Interviewer: The site mixes greasy side chains with charged ones, mostly on helices, so a binder has to cover the former without stranding the latter. The target is a VapC toxin family PIN domain ribonuclease from Thermus, and the binder is a nanobody, numbered sequentially along its chain.

Target: MTALDTGFFLRLLEGHEGAKAKWQALVEGEEGLVSGLSLVELLRLGLKGALARQDAELLLKAIPAVCRVVWPDWGIGERAARLSHGLHLPLVDALILATALSANPLSCQHGSPSSDPADP

Starting nanobody: QVQLQESGGGLVQAGGSLRLSCAASGHTSSIKDMGWFRQAPGKEREFVGAINLRVLLPSYADSVKDRFTISRDNAKNTVYLEMNNLKPEDTAVYYCAAARRSILGDALAEDFDYWGQGTQVTVSS

Co-folded model of the target and the binder:
């Protein structure tokens, strides 16, 4: 199972070859996980005009159709707070990591840029 | 300046299956969506289905939704229409179409910038 963050989808829209290859694999049946917070971020980018509204709407339809979307509960939130503090991660990144760990604790990797297959 | 070439049309018995292909050439990097329309004799051209080329999300007309599948080969500029459980009312000329922008909402023929010449599909009863 691969965790994907907001930056991955931005690179996908830009045509980045690594992102295209990973997305194709997910469409073909590899398991992908996306935090609901990334959907919120993508919608916000569309509302602000930083991302075309059409592209934001496209992603909001495509992501739930291809990936498992997981929304943080308090257990994930508490874990995220501790990860954010201990690893010096921005809170949103820590929430995305904690969400991925809740789904499959042995498969997650601590974050790199969105182009990596590992969690941010 | 995009050229679209359909193939795979023909005669098939009711209940049968057929796979259409549409190969795109030219300035294909400008294409965001590809899809299929069909036109039976004496009828208006109608939407069959489309796929977004960046996120591979298909959409279908209600009349074909559970019987037809659109897909794209990730290594090619080719889109496929797999038609299953064909009925005589599916008899038509099938046209491939491409758009330079993502199509949201109902797909209309006017939303598409490039068209193939069509391939005949005939379903005998």
């Amino acid at each position: 199972m691969t965790a994907l963050d907001t930056g991955f989808f931005l690179r996908l829209l830009e045509g980045h070859e690594g992102a295209k290859a990973k997305w194709q694999a997910l469409v073909e049946g590899e398991e992908g996980l996306v935090s609901g917070l990334s959907l919120v971020e993508l919608l916000r980018l569309g509302l602000k005009g930083a991302l075309a509204r059409q592209d934001a709407e496209l992603l909001l339809k495509a992501i739930p159709a291809v990936c498992r979307v997981v929304w943080p509960d308090w257990g994930i939130g508490e874990r995220a707070a501790r990860l954010s503090h201990g690893l010096h991660l921005p809170l949103v990144d820590a929430l995305i990591l904690a969400t991925a760990l809740s789904a499959n604790p042995l498969s997650c990797q601590h974050g790199s840029p969105s182009s990596d297959p590992a969690d941010p | 300046q995009v050229q679209l070439q359909e193939s795979g049309g023909g005669l098939v018995q009711a209940g049968g299956s057929l796979r259409l292909s549409c190969a795109a050439s030219g300035h294909t990097s400008s294409i965001k969506d590809m899809g299929w329309f069909r036109q039976a004799p004496g009828k208006e051209r109608e939407f069959v289905g489309a796929i977004n080329l960046r996120v591979l999300l298909p959409s279908y007309a209600d009349s074909v939704k559970d019987r037809f599948t659109i897909s794209r080969d990730n290594a090619k500029n080719t889109v496929y229409l797999e038609m299953n459980n064909l009925k005589p009312e599916d008899t038509a000329v099938y046209y491939c179409a491409a758009a330079r922008r993502s199509i949201l909402g109902d797909a209309l023929a006017e939303d598409f910038d490039y068209w193939g010449q069509g391939t005949q599909v005939t379903v005998s009863s």

Designer: Every structure and binding outcome here comes from a model, not a measurement.

Interviewer: Take R54S/L56V, in CDR2. Arg54 forms a salt bridge with target Asp55, and Leu56 rests against target Val27. Which way does binding move?

Designer: Downward, in the prediction, and no reliable pose emerges. Both side chains shrink, probably giving up contact with nothing in return. The starting design remains the current lead.

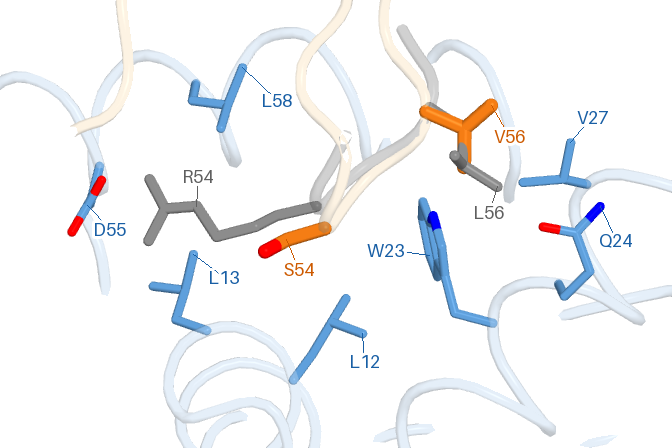
R54S/L56V near target Trp23, Val27 and Asp55, with old side chains gray, new ones orange and target residues blue. Only one of the repeated predictions is pictured each time, with dashes for its possible hydrogen bonds; the text counts only contacts that most of the models share.

Interviewer: Would I regret ordering V55P/L57T? Val55 makes a backbone hydrogen bond to target Trp23 and touches target Leu58 and Ala62. Leu57 lies against target Lys61 and Ala62.

Designer: Probably; predicted binding gets much worse, with no dependable pose. Proline lacks a backbone NH and constrains the loop, while threonine offers less greasy surface. Either could be responsible.

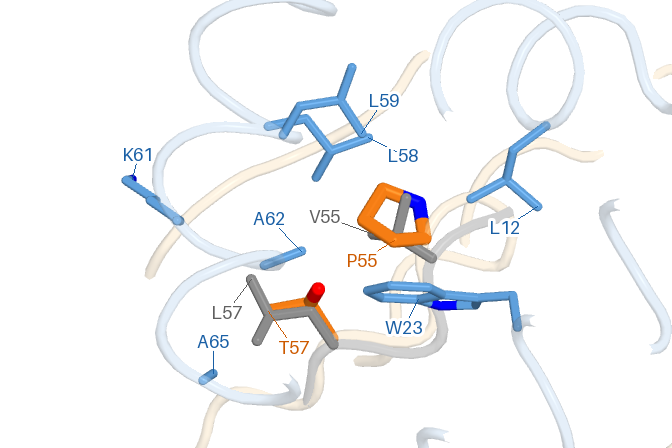
V55P/L57T laid onto the earlier pose, near target Trp23, Leu58 and Ala62.

Interviewer: Is the binder improved by R54F/L57Y? Again, Arg54 pairs with target Asp55, and Leu57 meets target Lys61 and Ala62.

Designer: It appears so, by a large predicted margin, making this the current lead. Phe54 sits on target Gly15, and Tyr57 spans target Leu58, Lys61 and Ala62. Binder Val55 trades target Ala62 for Leu59, while binder Lys32 and Ser102 take over bonding to target Asp55. The rings plausibly add buried surface while the acid keeps polar partners, though I can't divide the credit.

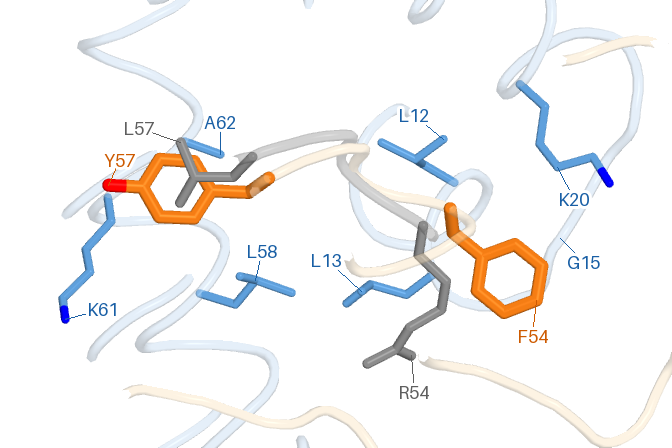
R54F/L57Y with target Gly15, Leu58, Lys61 and Ala62.

Interviewer: Where does binding go with F54K/V55H? Phe54 covers target Gly15, and Val55 holds target Trp23, Leu58 and Leu59.

Designer: Sharply downward, the model says, and it finds no convincing pose. Putting polar side chains against this largely nonpolar patch probably costs water contacts that the target cannot replace.

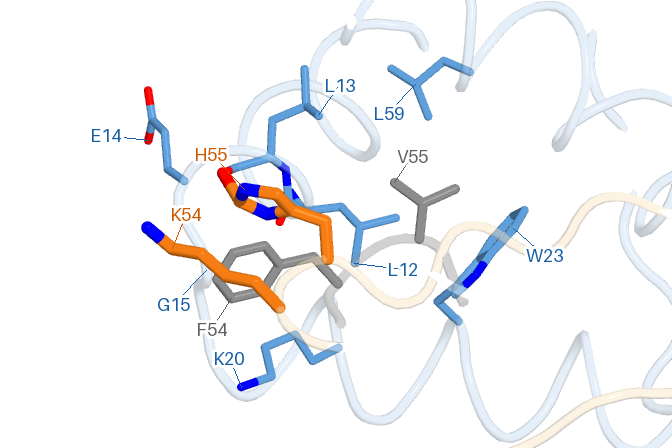
F54K/V55H near target Leu13, Gly15, Trp23 and Leu59.

Interviewer: Would ordering N52H/V55F be a mistake? Asn52 touches target Leu58, and Val55 sits by target Trp23, Leu58 and Leu59.

Designer: Probably; modelled binding worsens. Phe55 keeps valine's contacts and adds target Leu12 and Leu13, but His52 only grazes target Leu58. Two larger residues may crowd the loop, although the contacts don't establish that.

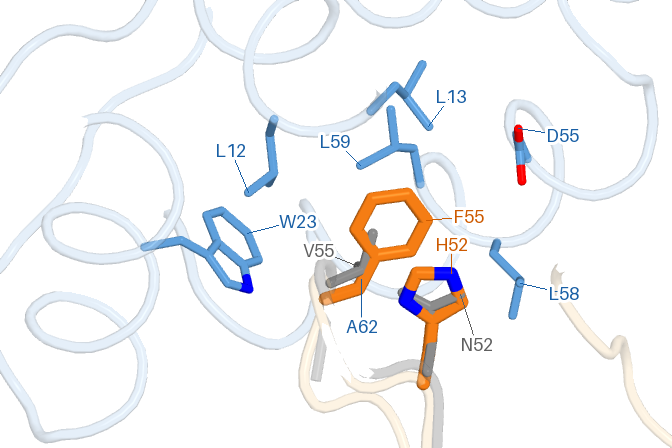
N52H/V55F with target Leu12, Leu13, Trp23 and Leu58.

Interviewer: Does F54W/L104T improve the binder? Phe54 rests on target Gly15, and Leu104, in CDR3, on target Glu57 and Leu58.

Designer: It appears not; predicted binding is about level, so the current lead stays. Trp54 spreads over target Leu13, Glu14, Gly15 and Lys20, while Thr104 touches only target Gln54. A gain at one position may offset a loss at the other.

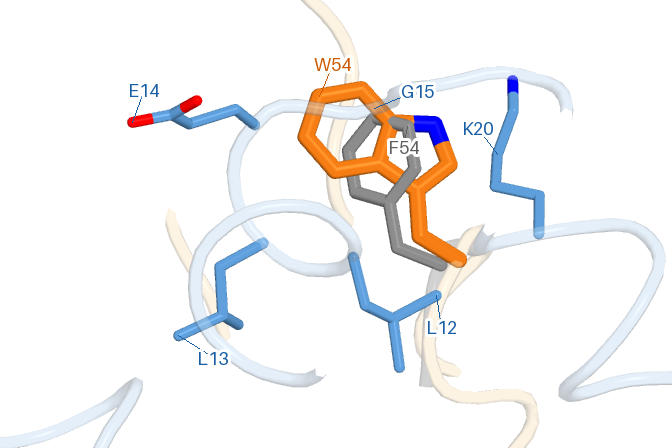
F54W with target Leu13, Glu14, Gly15 and Lys20.

Interviewer: Which direction does F54H/Y57L take binding? Phe54 lies on target Gly15, and Tyr57 across target Leu58, Lys61 and Ala62.

Designer: Far downward, by the prediction. His54 hydrogen-bonds to the backbone of target Leu13, Leu57 keeps tyrosine's three partners, and binder Leu56 loses target Val27. I infer that one hydrogen bond doesn't repay the lost surface of two larger rings.

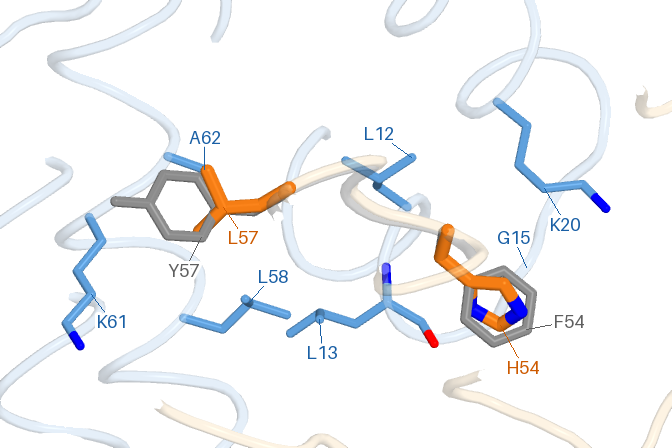
F54H/Y57L with target Leu13, Gly15, Leu58 and Lys61.

Interviewer: Would I be sorry I ordered F54R/R101L? Phe54 covers target Gly15, while Arg101 just brushes target Gln54.

Designer: Probably; computed binding is much worse. Arg54 touches target Leu13, bonds to its backbone and regains the salt bridge to target Asp55. Leu101 makes no lasting contact. Those polar bonds may be a poor trade for the ring, but losing Arg101 could also matter.

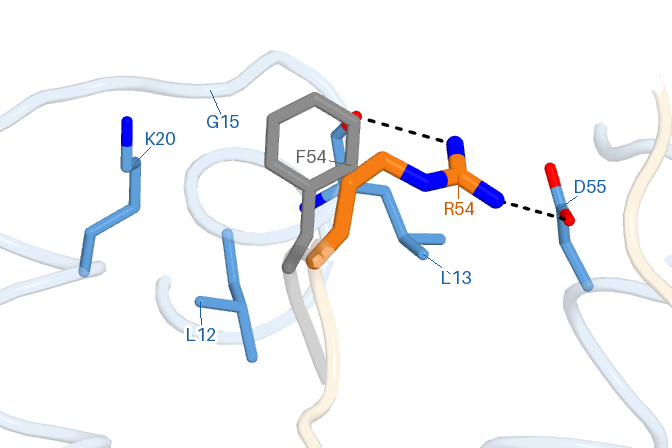
F54R with target Leu13, Gly15 and Asp55.

Interviewer: Is V55I/Y57D an improvement? Val55 engages target Trp23, Leu58 and Leu59, and Tyr57 covers target Leu58, Lys61 and Ala62.

Designer: It appears not; predicted binding hardly changes, and neither edit is kept. The pose shifts, though. Ile55 moves to target Gln24 and Val27, and Asp57 has no steady partner. Binder Ser29 finds target Gly15, and binder Leu53 finds target Leu12 and Lys20, perhaps compensating. That says little about tolerance in the original pose.

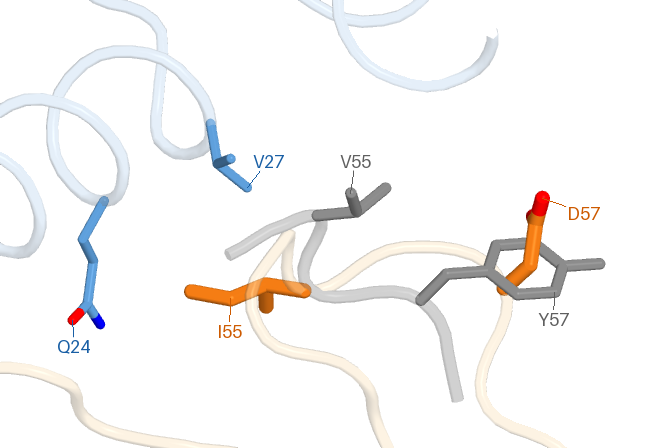
V55I/Y57D near target Gln24 and Val27, with the old binder laid onto the new pose.

Interviewer: How does binding move with K32R/L104V? Lys32, in CDR1, pairs with target Asp55, and Leu104 touches target Glu57 and Leu58.

Designer: Upward, in the model, so this candidate becomes the current lead. Arg32 keeps the salt bridge and adds a hydrogen bond to the backbone of target Leu13. Val104 nestles among target Gln54, Glu57, Leu58 and Lys61. Arginine's extra donors and valine's compact fit could each contribute.

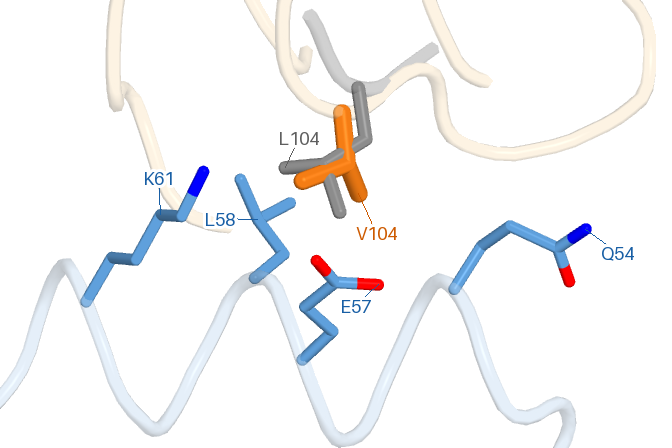
L104V with target Gln54, Glu57, Leu58 and Lys61.

Interviewer: Is S102T/L108S an order I'd regret? Ser102 touches target Gln54 and hydrogen-bonds to target Asp55. Leu108 has no regular contact.

Designer: Not really; expected binding is about unchanged, and the current lead stands. Thr102 keeps the hydrogen bond and also packs against target Gln54, Asp55 and Leu58, while Ser108 makes no steady contact. The added methyl group seems to fit, without evident benefit here.

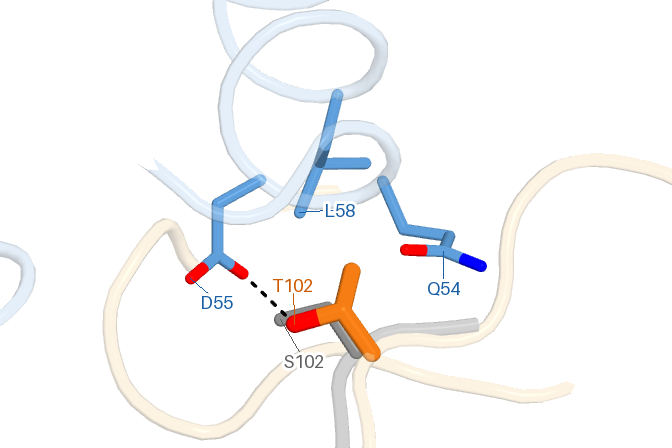
S102T with target Gln54, Asp55 and Leu58.

Interviewer: Does S102T/I103L make a better binder? Ser102 again meets target Gln54 and Asp55, and Ile103 grazes target Leu58.

Designer: It appears not; the prediction is roughly level, so nothing carries forward. Thr102 makes the same added contacts, but binder Leu103 and Val104 both lose target Leu58, and binder Arg72 approaches the like-charged target Lys20. Small gains and losses may cancel.

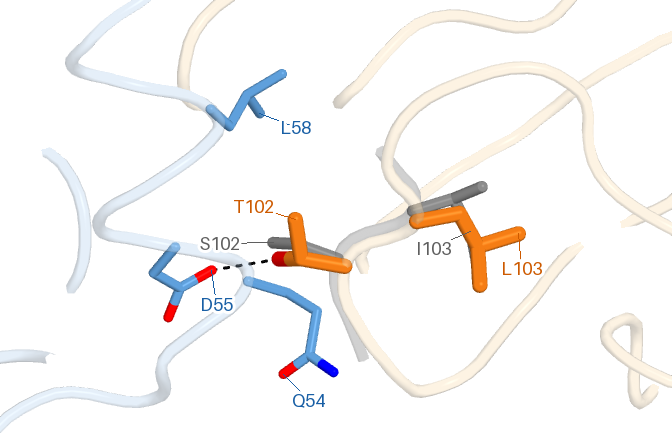
S102T/I103L with target Gln54, Asp55 and Leu58.

Interviewer: Which way does R32L/F54G send binding? Arg32 bonds to target Leu13 and Asp55, and Phe54 sits on target Gly15.

Designer: Steeply downward, as computed, with no trustworthy pose. Leucine cannot make arginine's polar bonds, and glycine removes the ring and loosens the loop, so two supports probably go at once.

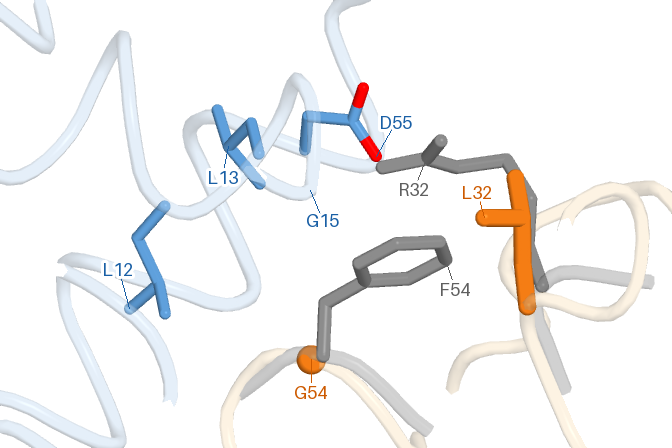
R32L/F54G near target Leu13, Gly15 and Asp55.

Interviewer: Would I regret ordering N52H/S102T? Asn52 lies against target Leu58, and Ser102 against target Gln54 and Asp55.

Designer: No, predicted binding improves, and this is now the current lead. His52 and Thr102 both pack on target Leu58, and Thr102 keeps the bond to target Asp55. Binder Phe54 gains target Lys20 and binder Val55 gains target Leu12, though binder Arg32 loses its bond to target Leu13. Neither edit brought a gain in earlier pairings, so they may work together around that leucine.

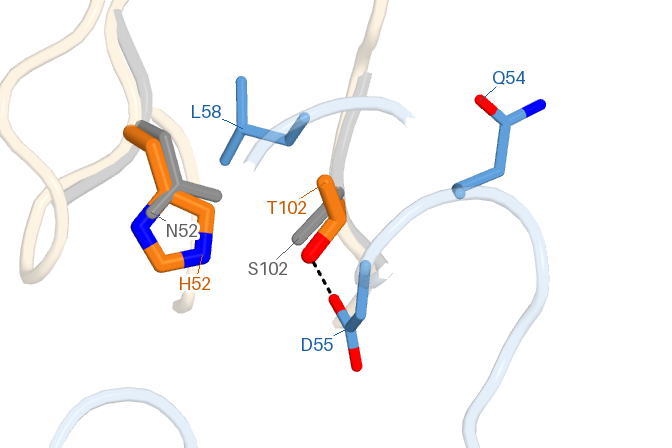
N52H/S102T with target Gln54, Asp55 and Leu58.

Interviewer: Is the binder improved by F54Y/Y57E? Phe54 now touches target Leu13, Gly15 and Lys20, and Tyr57 covers target Leu58, Lys61 and Ala62.

Designer: It appears not; predicted binding falls a long way, and no credible pose forms. Glutamate probably covers that nonpolar stretch poorly in this orientation, despite the nearby lysine. The added hydroxyl at position 54 can't be judged separately.

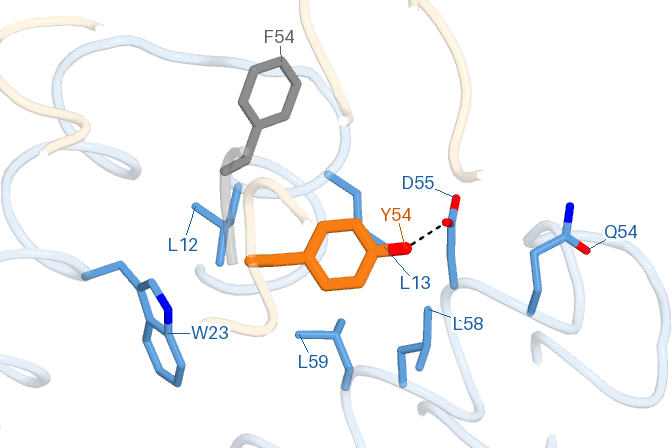
F54Y near target Leu12, Leu13, Trp23 and Asp55.

Interviewer: Where does F54S/V104Y move binding? Phe54 contacts target Leu13, Gly15 and Lys20, and Val104 contacts target Gln54, Glu57, Leu58 and Lys61.

Designer: Downward, according to the model. Ser54 retains only target Lys20, and Tyr104 loses target Gln54. Binder Arg32 recovers its bond to target Leu13, but that apparently doesn't make up for the lost packing.

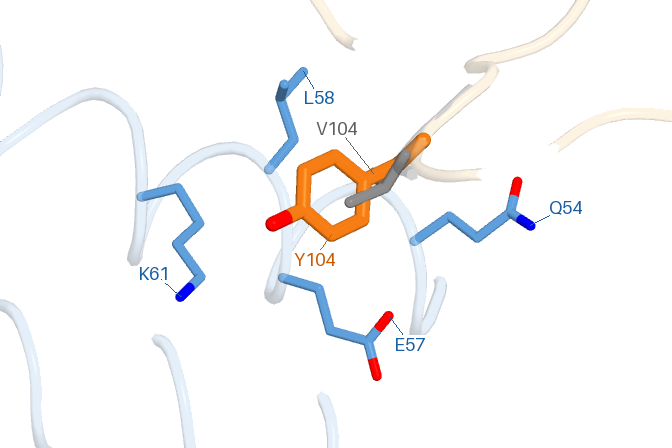
V104Y with target Gln54, Glu57, Leu58 and Lys61.

Interviewer: Would I regret R32D/Y57L? Arg32 now only skims target Leu13, and Tyr57 lies across target Leu58, Lys61 and Ala62.

Designer: Probably; predicted binding is far worse, without a believable pose. Asp32 could repel target Asp55, its predecessor's former partner, and leucine offers less surface than tyrosine.

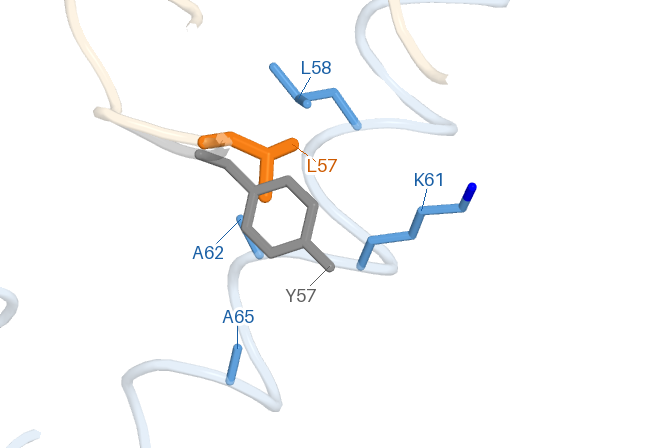
Y57L laid onto the earlier pose, near target Leu58, Lys61, Ala62 and Ala65.

Interviewer: Which design comes out best overall?

Designer: The one carrying K32R/N52H/R54F/L57Y/S102T/L104V. It is predicted to bind far better than the start, with a confidently modelled interface.

Final nanobody: QVQLQESGGGLVQAGGSLRLSCAASGHTSSIRDMGWFRQAPGKEREFVGAIHLFVLYPSYADSVKDRFTISRDNAKNTVYLEMNNLKPEDTAVYYCAAARRTIVGDALAEDFDYWGQGTQVTVSS

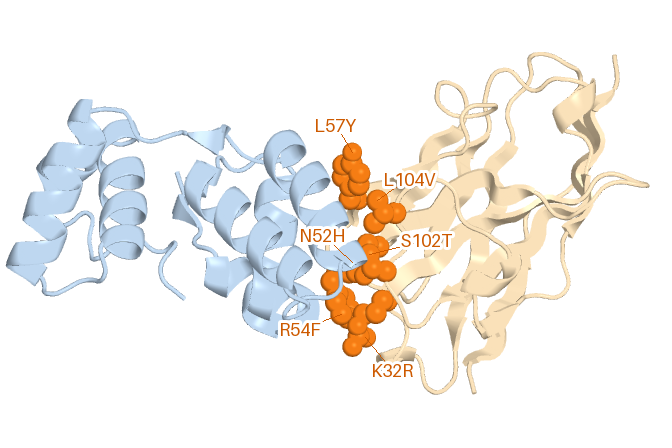
The whole final complex, target pale blue and binder pale orange, with side chains that differ from the start as orange spheres.

Interviewer: So what does this target want from a binder?

Designer: The predictions favor nonpolar coverage centred on target Leu58, which binder His52, Val55, Tyr57, Thr102 and Val104 all touch. They favor a nonpolar ring at binder position 54, over target Leu13, Gly15 and Lys20, and tyrosine at 57, along target Lys61 and Ala62. Compact valines suit positions 55 and 104, with the backbone of 55 bonded to target Trp23. Target Asp55 is best given polar company, such as a hydroxyl at binder position 102 and a positive residue at 32. At the rim, binder Leu56 and framework Asn74 touch target Gln24, and Asn74 hydrogen-bonds to target Glu28.

Since edits come in pairs, these preferences are inferences. With that limit, the predictions argue against small or charged residues at binder position 54, proline or histidine at 55, giving up the ring at 57 in this pose, and leucine or aspartate at 32.